# Substitutions in a minibinder against GTP-dependent dephospho-CoA kinase

The target is GTP-dependent dephospho-CoA kinase from Acidilobus, possibly a single domain of it. The binder is a 63-residue minibinder. Every structure and binding effect described here is computed; none has been measured.

Target sequence: MSGQLRRIVEMQDWVKVICLGDVVSAYCMESARLPDVIVFDGKTQRAESKFVKEDLLRGMGFGLVEVSNPPGGLSVEAMETLCDAINSYNGRIAIKVNGEEDMLTLAALSCAPANSLIIYGIPNRGAAVVVTNTIISHEVQTRLLRLVPSSIMVQA

Starting binder sequence: MIYKFPFKNDSKVLFIDDDGDEEEISLIEFIYHIFKNSGVNAKEIYYYYDDDDDVFVLVIKFN

Co-folded model of the target and the binder:
Amino acid sequence: MSGQLRRIVEMQDWVKVICLGDVVSAYCMESARLPDVIVFDGKTQRAESKFVKEDLLRGMGFGLVEVSNPPGGLSVEAMETLCDAINSYNGRIAIKVNGEEDMLTLAALSCAPANSLIIYGIPNRGAAVVVTNTIISHEVQTRLLRLVPSSIMVQA
Amino acid sequence: MIYKFPFKNDSKVLFIDDDGDEEEISLIEFIYHIFKNSGVNAKEIYYYYDDDDDVFVLVIKFN
């Protein structure tokens, strides 16, 4: 898998490379071009092994940010932090999620610039690779995010 | 509650399984996996292709 991801990352000069999931993020960090943003939760996969190693992130040029995100939702904090990391910061950002990270993939689809690469780890299946465009981001922003029972759940 | 979410432009998504085999999946299938693995409290999640409108549809039935 890592050799195939390296090939994909090297095929073009992608605007942004965003990797979501602990295993996928670790593979992305082994690629010749480092990702601009990684998203991981670290909690369930902090057995002693090969996932994202926070101590090494600074040496690789990553800033580390923590956000909270509830299962089945997308918090305002998580959405804003991710989209700022993608679009407003000139550098590499690692986002550690307290909670559940999967919905941040929708956030990335909604706000990533066109000709960006989104790589999402599907549990027990593999990795999905999406090349972004304005049609995808518009449809996610206007339709798909409405399906998420999201940030409203925080303020009961 | 039931949401139908038709996609008219089904962008291609590359999927690489754990064995390294590559296949092409639809954008709707990619989005289905996001919701299925997110912990959303849904009674049922599925998608289908609507021949009449030439579009994939995602359905999420919340509890």

The site combines greasy patches with charged and polar edges. In the starting model, binder Phe30, Ile34 and Phe35, on helix 1, cover target Met103, Thr105, Leu106, Leu109 and Tyr120. Strand 2 of the binder pairs through its backbone with target Ala127 and Val129. Binder Tyr3 and Phe5 lie against target Arg143, Leu144 and Leu147, while binder Glu22 meets target Gln4 and Arg7.

Each candidate below is compared with the running best, which is at first the starting design.

## S11E, F15L and N41D

Ser11, in a loop, packs on target Ile136. Phe15, on strand 2, covers target Ile122, Arg125, Gly126 and Ala127. Asn41, in another loop, has no steady target contact. With all three substitutions, the candidate is a better predicted binder, and they carry forward. Glu11 keeps Ile136 and adds a hydrogen bond to target Asn133, while Leu15 rests on Arg125 and Ala128. The unchanged Glu23 and Glu29 now form salt bridges with Arg125, and this charge pairing may contribute, though no single substitution can be credited.

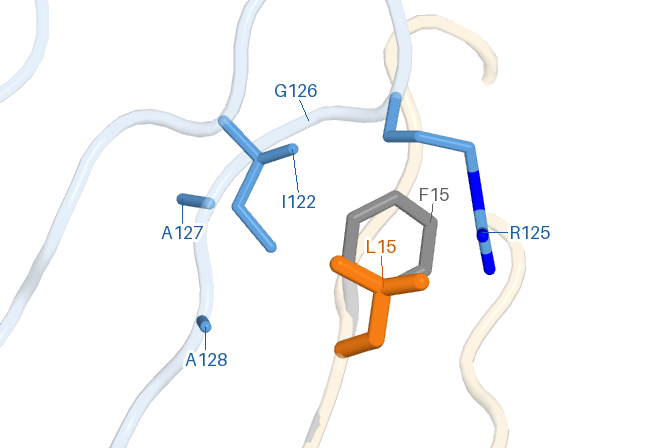
F15L with target residues Ile122, Arg125, Gly126, Ala127 and Ala128; the old side chain is gray, the new one orange and the target blue. Each close-up shows one of several predicted models, with close polar atoms joined by dashes; some don't hold up in repeat predictions, and the text doesn't count them.

## F5Y, L14W and G39F

Phe5, on strand 1, has no steady target contact in the current model. Leu14, on strand 2, pairs through its backbone with target Val129, and Gly39, in a loop, lightly touches target Pro71 and Gly72. The predicted effect of the combined change is negative, so the running best stays. Trp14 keeps the backbone pairing and Phe39 gains contacts with Gly72, Met103 and Pro149, but binder Phe62 loses Pro149. These contacts do not explain the decline.

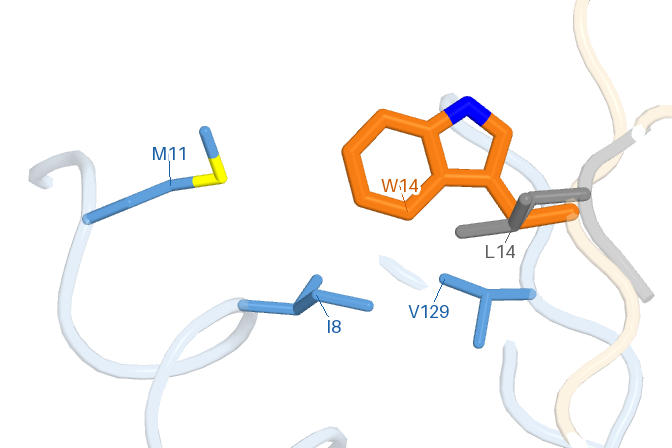
L14W with target residues Ile8, Met11 and Val129.

## G20F, H33Y and V40F

Gly20, on strand 3, makes a backbone hydrogen bond to target Gln4. His33, on helix 1, packs on target Ile122 and hydrogen-bonds to Arg125. Val40, in a loop, touches target Ile152. Predicted binding is stronger with the three substitutions, which join the running best. Phe20 keeps the backbone bond and adds packing on Met1; Tyr33 keeps its earlier contacts and also packs on Arg125; Phe40 reaches Met103, Leu147 and Pro149. The added aromatic surface is a plausible shared reason.

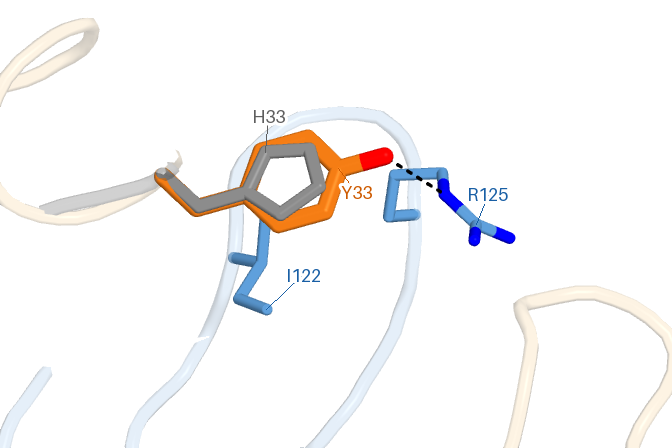
H33Y with target residues Ile122 and Arg125.

## F5W, Y33M and L58F

Phe5 now packs on target Glu139, Arg143 and Leu144. Tyr33 packs on target Ile122 and Arg125 and hydrogen-bonds to the latter, while Leu58, on strand 5, only grazes Leu144. This candidate is a poorer predicted binder and is set aside. Trp5 keeps its neighbors and adds a hydrogen bond to Glu139, and Phe58 changes little. Met33 retains only Ile122; lacking tyrosine's hydroxyl, it may be the weak point.

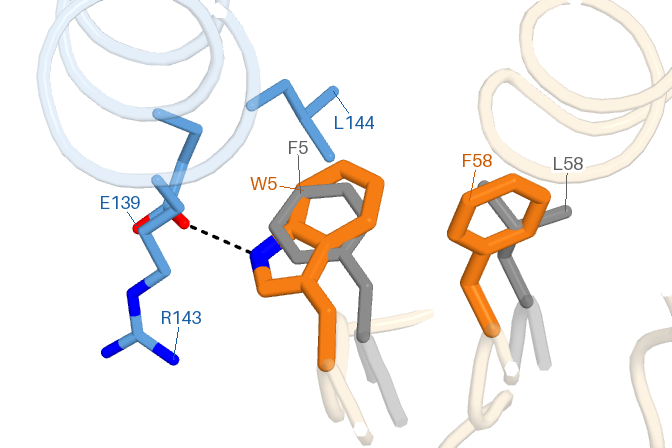
F5W and L58F with target residues Glu139, Arg143 and Leu144.

## Y33W, I34T and F62Y

Tyr33 again starts with its packing and hydrogen bond at target Arg125. Next to it on helix 1, Ile34 packs on target Met103, Thr105, Leu106 and Tyr120. Phe62, in a loop, packs on target Leu147. Together the substitutions are predicted to be severely damaging, and none is kept. Trp33 still packs on Ile122 and Arg125 but loses the hydrogen bond, Thr34 loses Met103 and Leu106, and Tyr62 has only a slight contact. Threonine is smaller and more polar than isoleucine, which probably suits this greasy pocket less well.

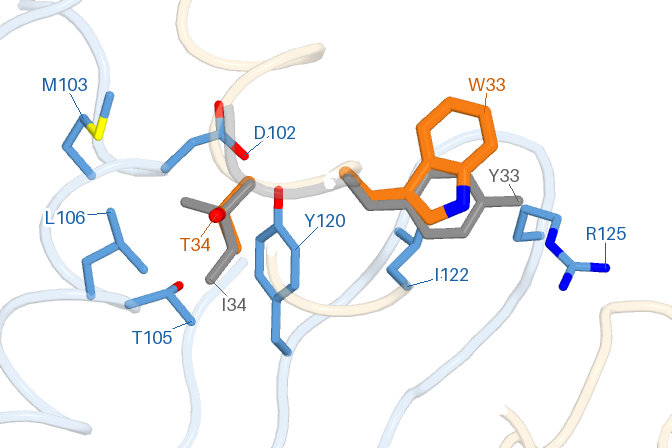
I34T and Y33W with target residues Asp102, Met103, Thr105, Leu106, Tyr120, Ile122 and Arg125.

## F5L, F7Y and E11Q

Phe5 packs on target Glu139, Arg143 and Leu144; Phe7, in a loop, on Ile135 and Glu139. Glu11 packs on target Ile136 and hydrogen-bonds to Asn133. The model gives a predicted loss, and the running best is unchanged. Leu5 and Tyr7 each drop one neighbor, Glu139 and Ile135 respectively, whereas Gln11 keeps both of its contacts. Leucine's smaller, non-aromatic side chain may cover this edge less fully.

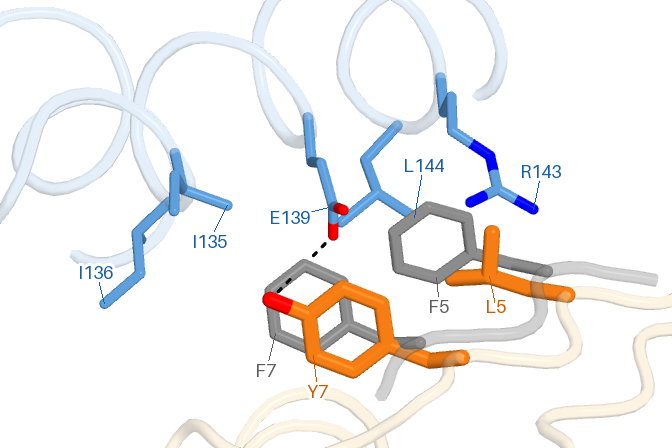
F5L and F7Y with target residues Ile135, Ile136, Glu139, Arg143 and Leu144.

## F5Q, F40K and L58E

Here Phe5 has the same three target neighbors, Phe40 packs on target Met103, Leu147 and Pro149, and Leu58 grazes Leu144. Predicted binding is much weaker, so the trio is dropped. The binder shifts on the target: Gln5 and Glu58 have no steady contact, and Lys40 merely brushes Gly72. Putting polar or charged groups where greasy ones packed likely costs contact, although the three changes cannot be separated.

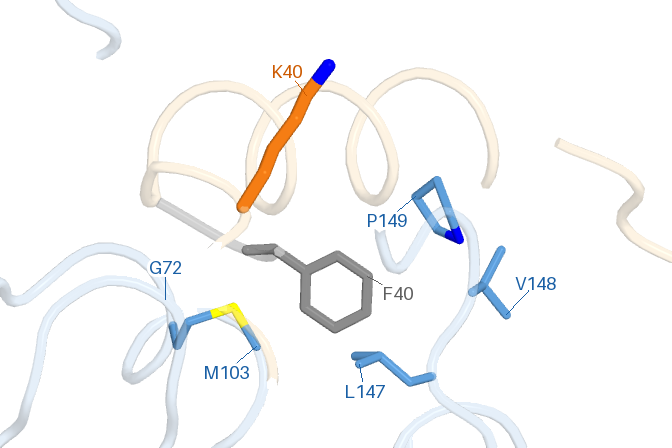
F40K with target residues Gly72, Met103, Leu147, Val148 and Pro149.

## F5I and S38H

Phe5 packs on target Glu139, Arg143 and Leu144, while Ser38, on helix 1, pairs backbone to backbone with target Gly72. The pair is predicted to be strongly damaging and goes no further. Ile5 exchanges Glu139 for Leu147. His38 packs on Gly72, Asp102 and Met103, but its side chain now bonds to the Gly72 backbone in place of the former pairing. Histidine's greater bulk may disturb this close approach; binder Phe40 also loses Met103.

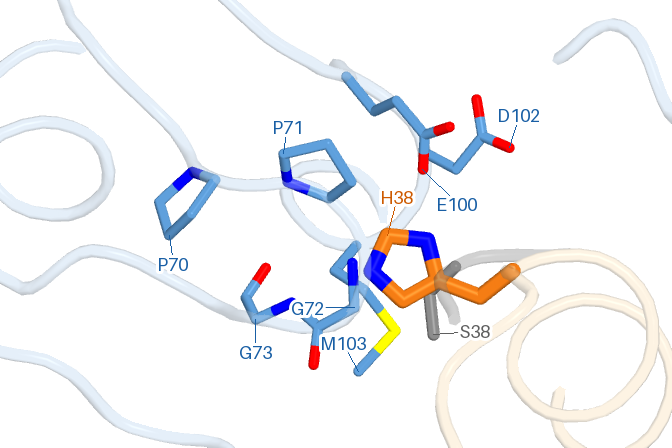
S38H with target residues Pro70, Pro71, Gly72, Gly73, Glu100, Asp102 and Met103.

## P6K and E23I

Pro6, in a loop, lightly touches target Arg143. Glu23, on strand 3, forms a salt bridge with target Arg125. The substitutions are predicted to be advantageous together, and both enter the running best. Lys6 makes a backbone hydrogen bond to Arg143, and the unchanged Leu27 gains packing on Val130. Ile23 barely meets Arg125, and Glu11 loses its bond to Asn133. With gains and losses mixed, the contacts do not settle why the candidate improves.

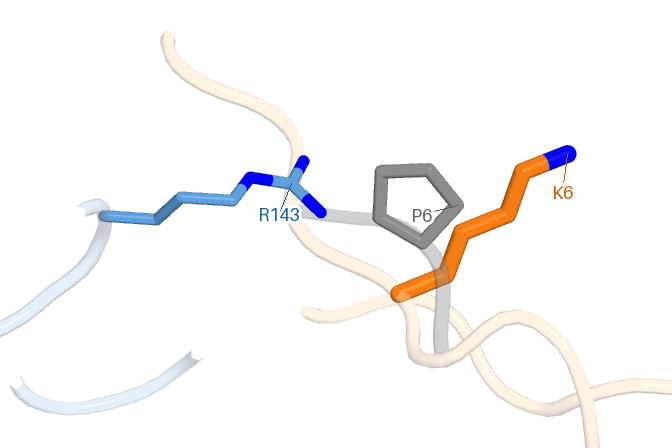
P6K with target residue Arg143.

## F20N, E22K and L58I

Phe20 packs on target Met1 and makes a backbone hydrogen bond to Gln4. Nearby on strand 3, Glu22 hydrogen-bonds to Gln4 and forms a salt bridge with target Arg7. Leu58 still only grazes Leu144. The result is a predicted loss, and the running best stands. Asn20 gains polar contacts with Met1 and Gln4, but Lys22 only packs on Gln4, and Ile58 touches nothing steadily. Lysine carries the same charge as Arg7, a likely reason for at least part of the decline.

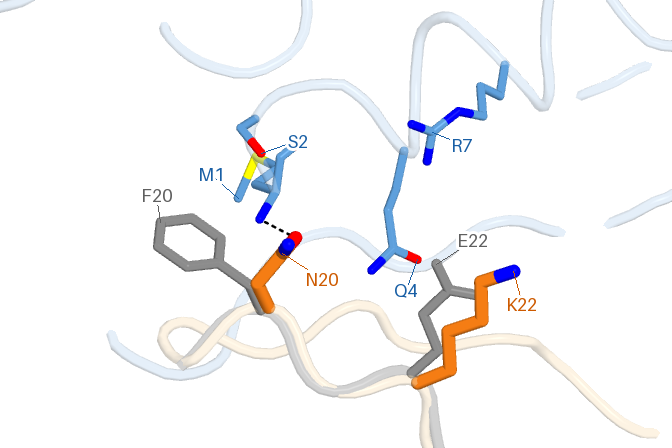
F20N and E22K with target residues Met1, Ser2, Gln4 and Arg7.

## E11D and L15F

Glu11 now packs on target Ile136, and Leu15 packs on Arg125, Gly126 and Ala128. As a pair, the substitutions make a poorer predicted binder and are not adopted. Asp11 bonds to Asn133 but loses Ile136, perhaps because its side chain is shorter. Phe15 actually touches more of the target, adding Ile122 and Ala127, so contact breadth alone does not explain the result.

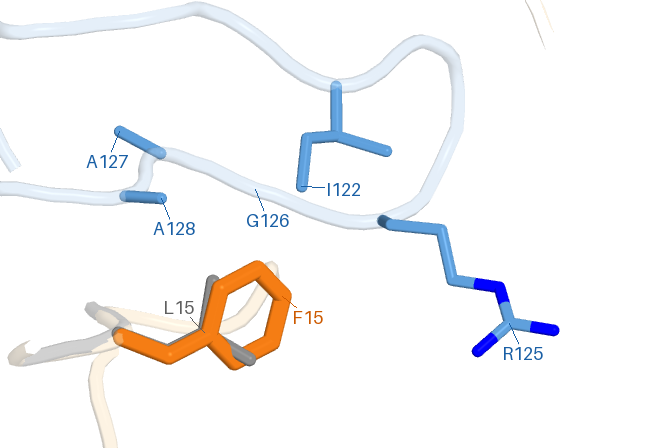
L15F with target residues Ile122, Arg125, Gly126, Ala127 and Ala128.

## Y3L and I34M

Tyr3, on strand 1, hydrogen-bonds through its side chain to the backbone of target Arg143 and packs on Leu147. Ile34 fills its pocket of Met103, Thr105, Leu106 and Tyr120. The predicted effect is strongly negative, and neither change is retained. Leu3 packs on Pro149 instead, and Met34 loses Met103. Leucine has no hydroxyl to replace tyrosine's hydrogen bond, one probable contributor.

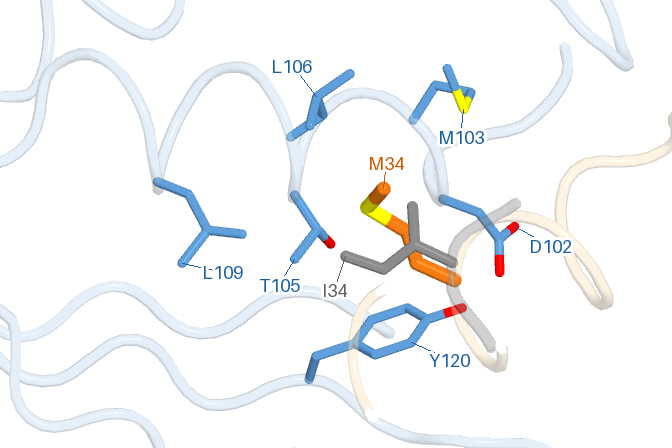
I34M with target residues Asp102, Met103, Thr105, Leu106, Leu109 and Tyr120.

## E22R, I34Y and F40A

Glu22 holds target Gln4 and Arg7, Ile34 sits in the same pocket as before, and Phe40 packs on target Met103, Leu147 and Pro149. This combination brings a large predicted loss and is rejected. The model settles on no trustworthy arrangement, so the new contacts cannot be read. Arg22 would bring a like charge toward Arg7, which may contribute.

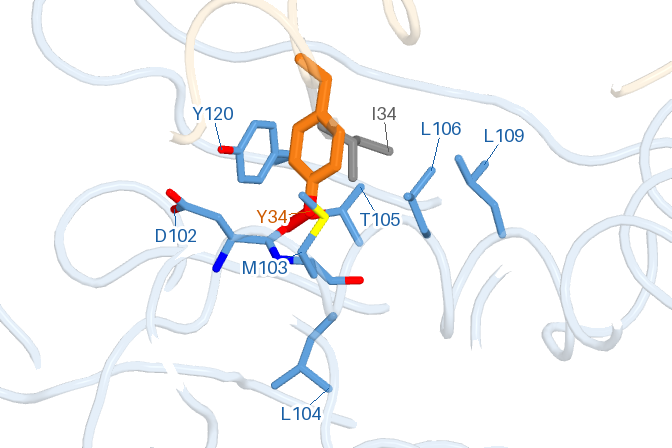
I34Y with target residues Asp102, Met103, Leu104, Thr105, Leu106, Leu109 and Tyr120.

## F5W and L27Y

Phe5 packs on target Glu139, Arg143 and Leu144. Leu27, on helix 1, packs on target Val130 and Ile136. Predicted binding is weaker, leaving the running best in place. Trp5 loses Glu139, Tyr27 loses Val130, and the neighboring Tyr3 gives up its bond to the Arg143 backbone. Tyrosine is larger and more polar than leucine and may fit this greasy spot less well.

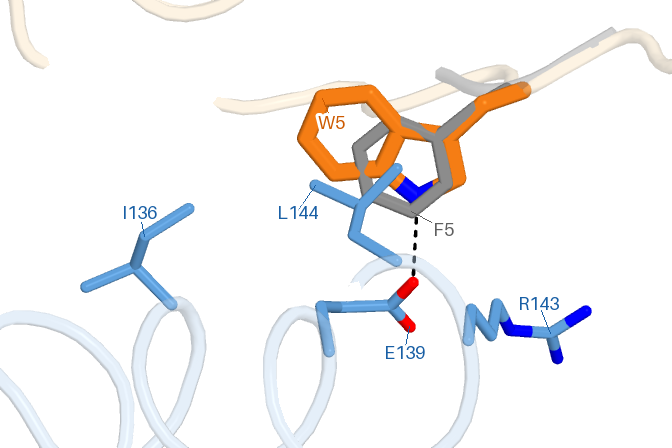
F5W with target residues Ile136, Glu139, Arg143 and Leu144.

## L15K and F20W

Leu15 packs on target Arg125, Gly126 and Ala128; Phe20 packs on Met1 and keeps its backbone bond to Gln4. The two substitutions give a poorer predicted binder, and neither is carried on. Lys15 packs on Ile122 and Arg125 and bonds to the Arg125 backbone, while Trp20 adds packing on Gln4. Placing lysine beside the like-charged Arg125 may outweigh these gains.

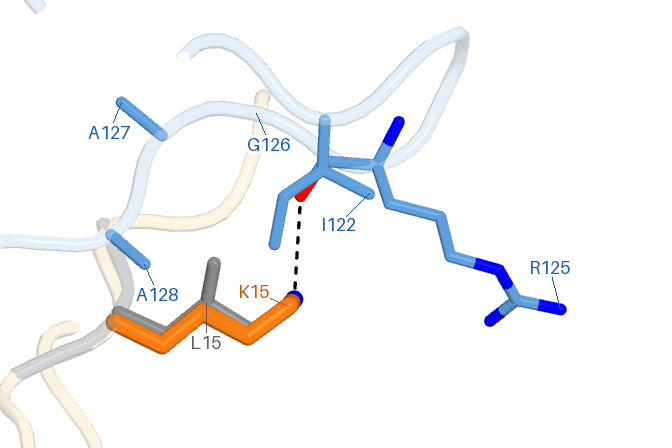
L15K with target residues Ile122, Arg125, Gly126, Ala127 and Ala128.

## I16Y and S38Y

Ile16, on strand 2, packs on target Met1, Gln4 and Leu5 and pairs through its backbone with Ala127. Ser38 pairs with the Gly72 backbone and packs on Met103. Together the tyrosines are predicted to be highly damaging, so both are discarded. The two backbone pairings survive, but Tyr16 loses Met1 and Leu5, and Tyr38 trades Met103 for Asp102 and Pro123. The added bulk may push neighbors aside: Tyr3 loses its bond to Arg143, and Leu14 its packing on Ile8.

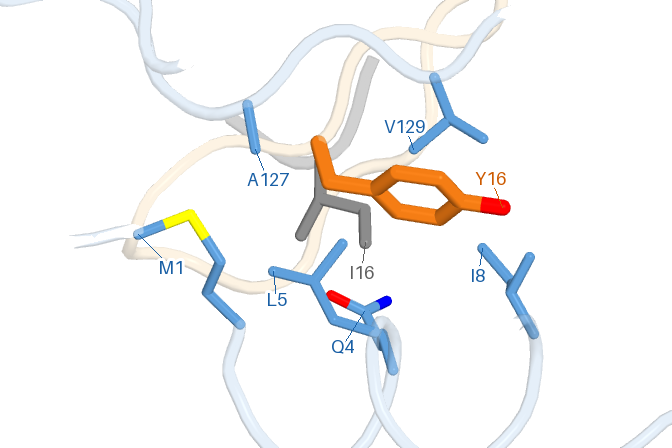
I16Y with target residues Met1, Gln4, Leu5, Ile8, Ala127 and Val129.

## The overall best design

The best design carries S11E, F15L, N41D, G20F, H33Y, V40F, P6K and E23I. It is a far better predicted binder than the starting design, with a confidently modeled interface.

Final binder sequence: MIYKFKFKNDEKVLLIDDDFDEIEISLIEFIYYIFKNSGFDAKEIYYYYDDDDDVFVLVIKFN

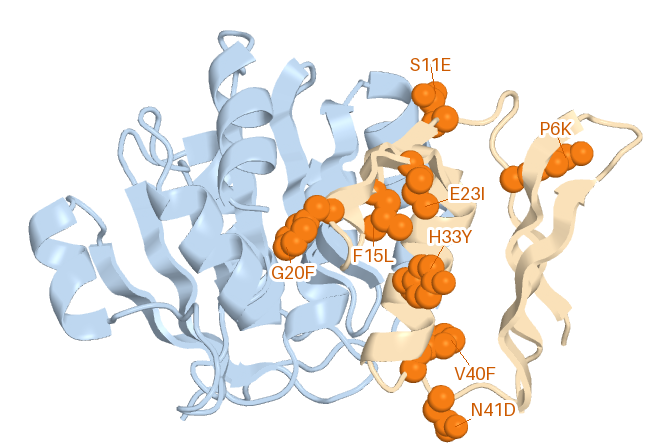
The whole final complex, with the target pale blue, the binder pale orange and the side chains that differ from the start shown as orange spheres.

## What this target wants from a binder

Every candidate combines substitutions, so these lessons are what the predictions favor, not isolated effects.

The greasy center calls for fitted hydrophobic side chains. Ile34 suits the pocket around Met103, Thr105, Leu106 and Tyr120; threonine, methionine and tyrosine there all appear in much poorer candidates. Ile16 and Leu27 also look best left alone. Phe40 belongs to an improved set, while lysine and alanine there accompany large losses. Phe5 is favored over every replacement tried, though always alongside other changes.

Polar partners matter at the edges. Tyr3 and Tyr33 combine packing with a hydrogen bond, at Arg143 and Arg125 respectively. Glu22 suits Arg7, and positively charged replacements there are best avoided. Yet charge pairing is not essential everywhere: the improved pair containing E23I gives up a salt bridge to Arg125.

On strand 2, Leu15 is favored over phenylalanine and lysine, even when those make extra contacts. On strand 3, Phe20 is favored over asparagine and tryptophan. Small Ser38 suits the close approach to Gly72, where histidine and tyrosine accompany large losses. Above all, the predictions favor preserving the backbone pairing and well-packed core, and judging a new contact by what its neighbors lose.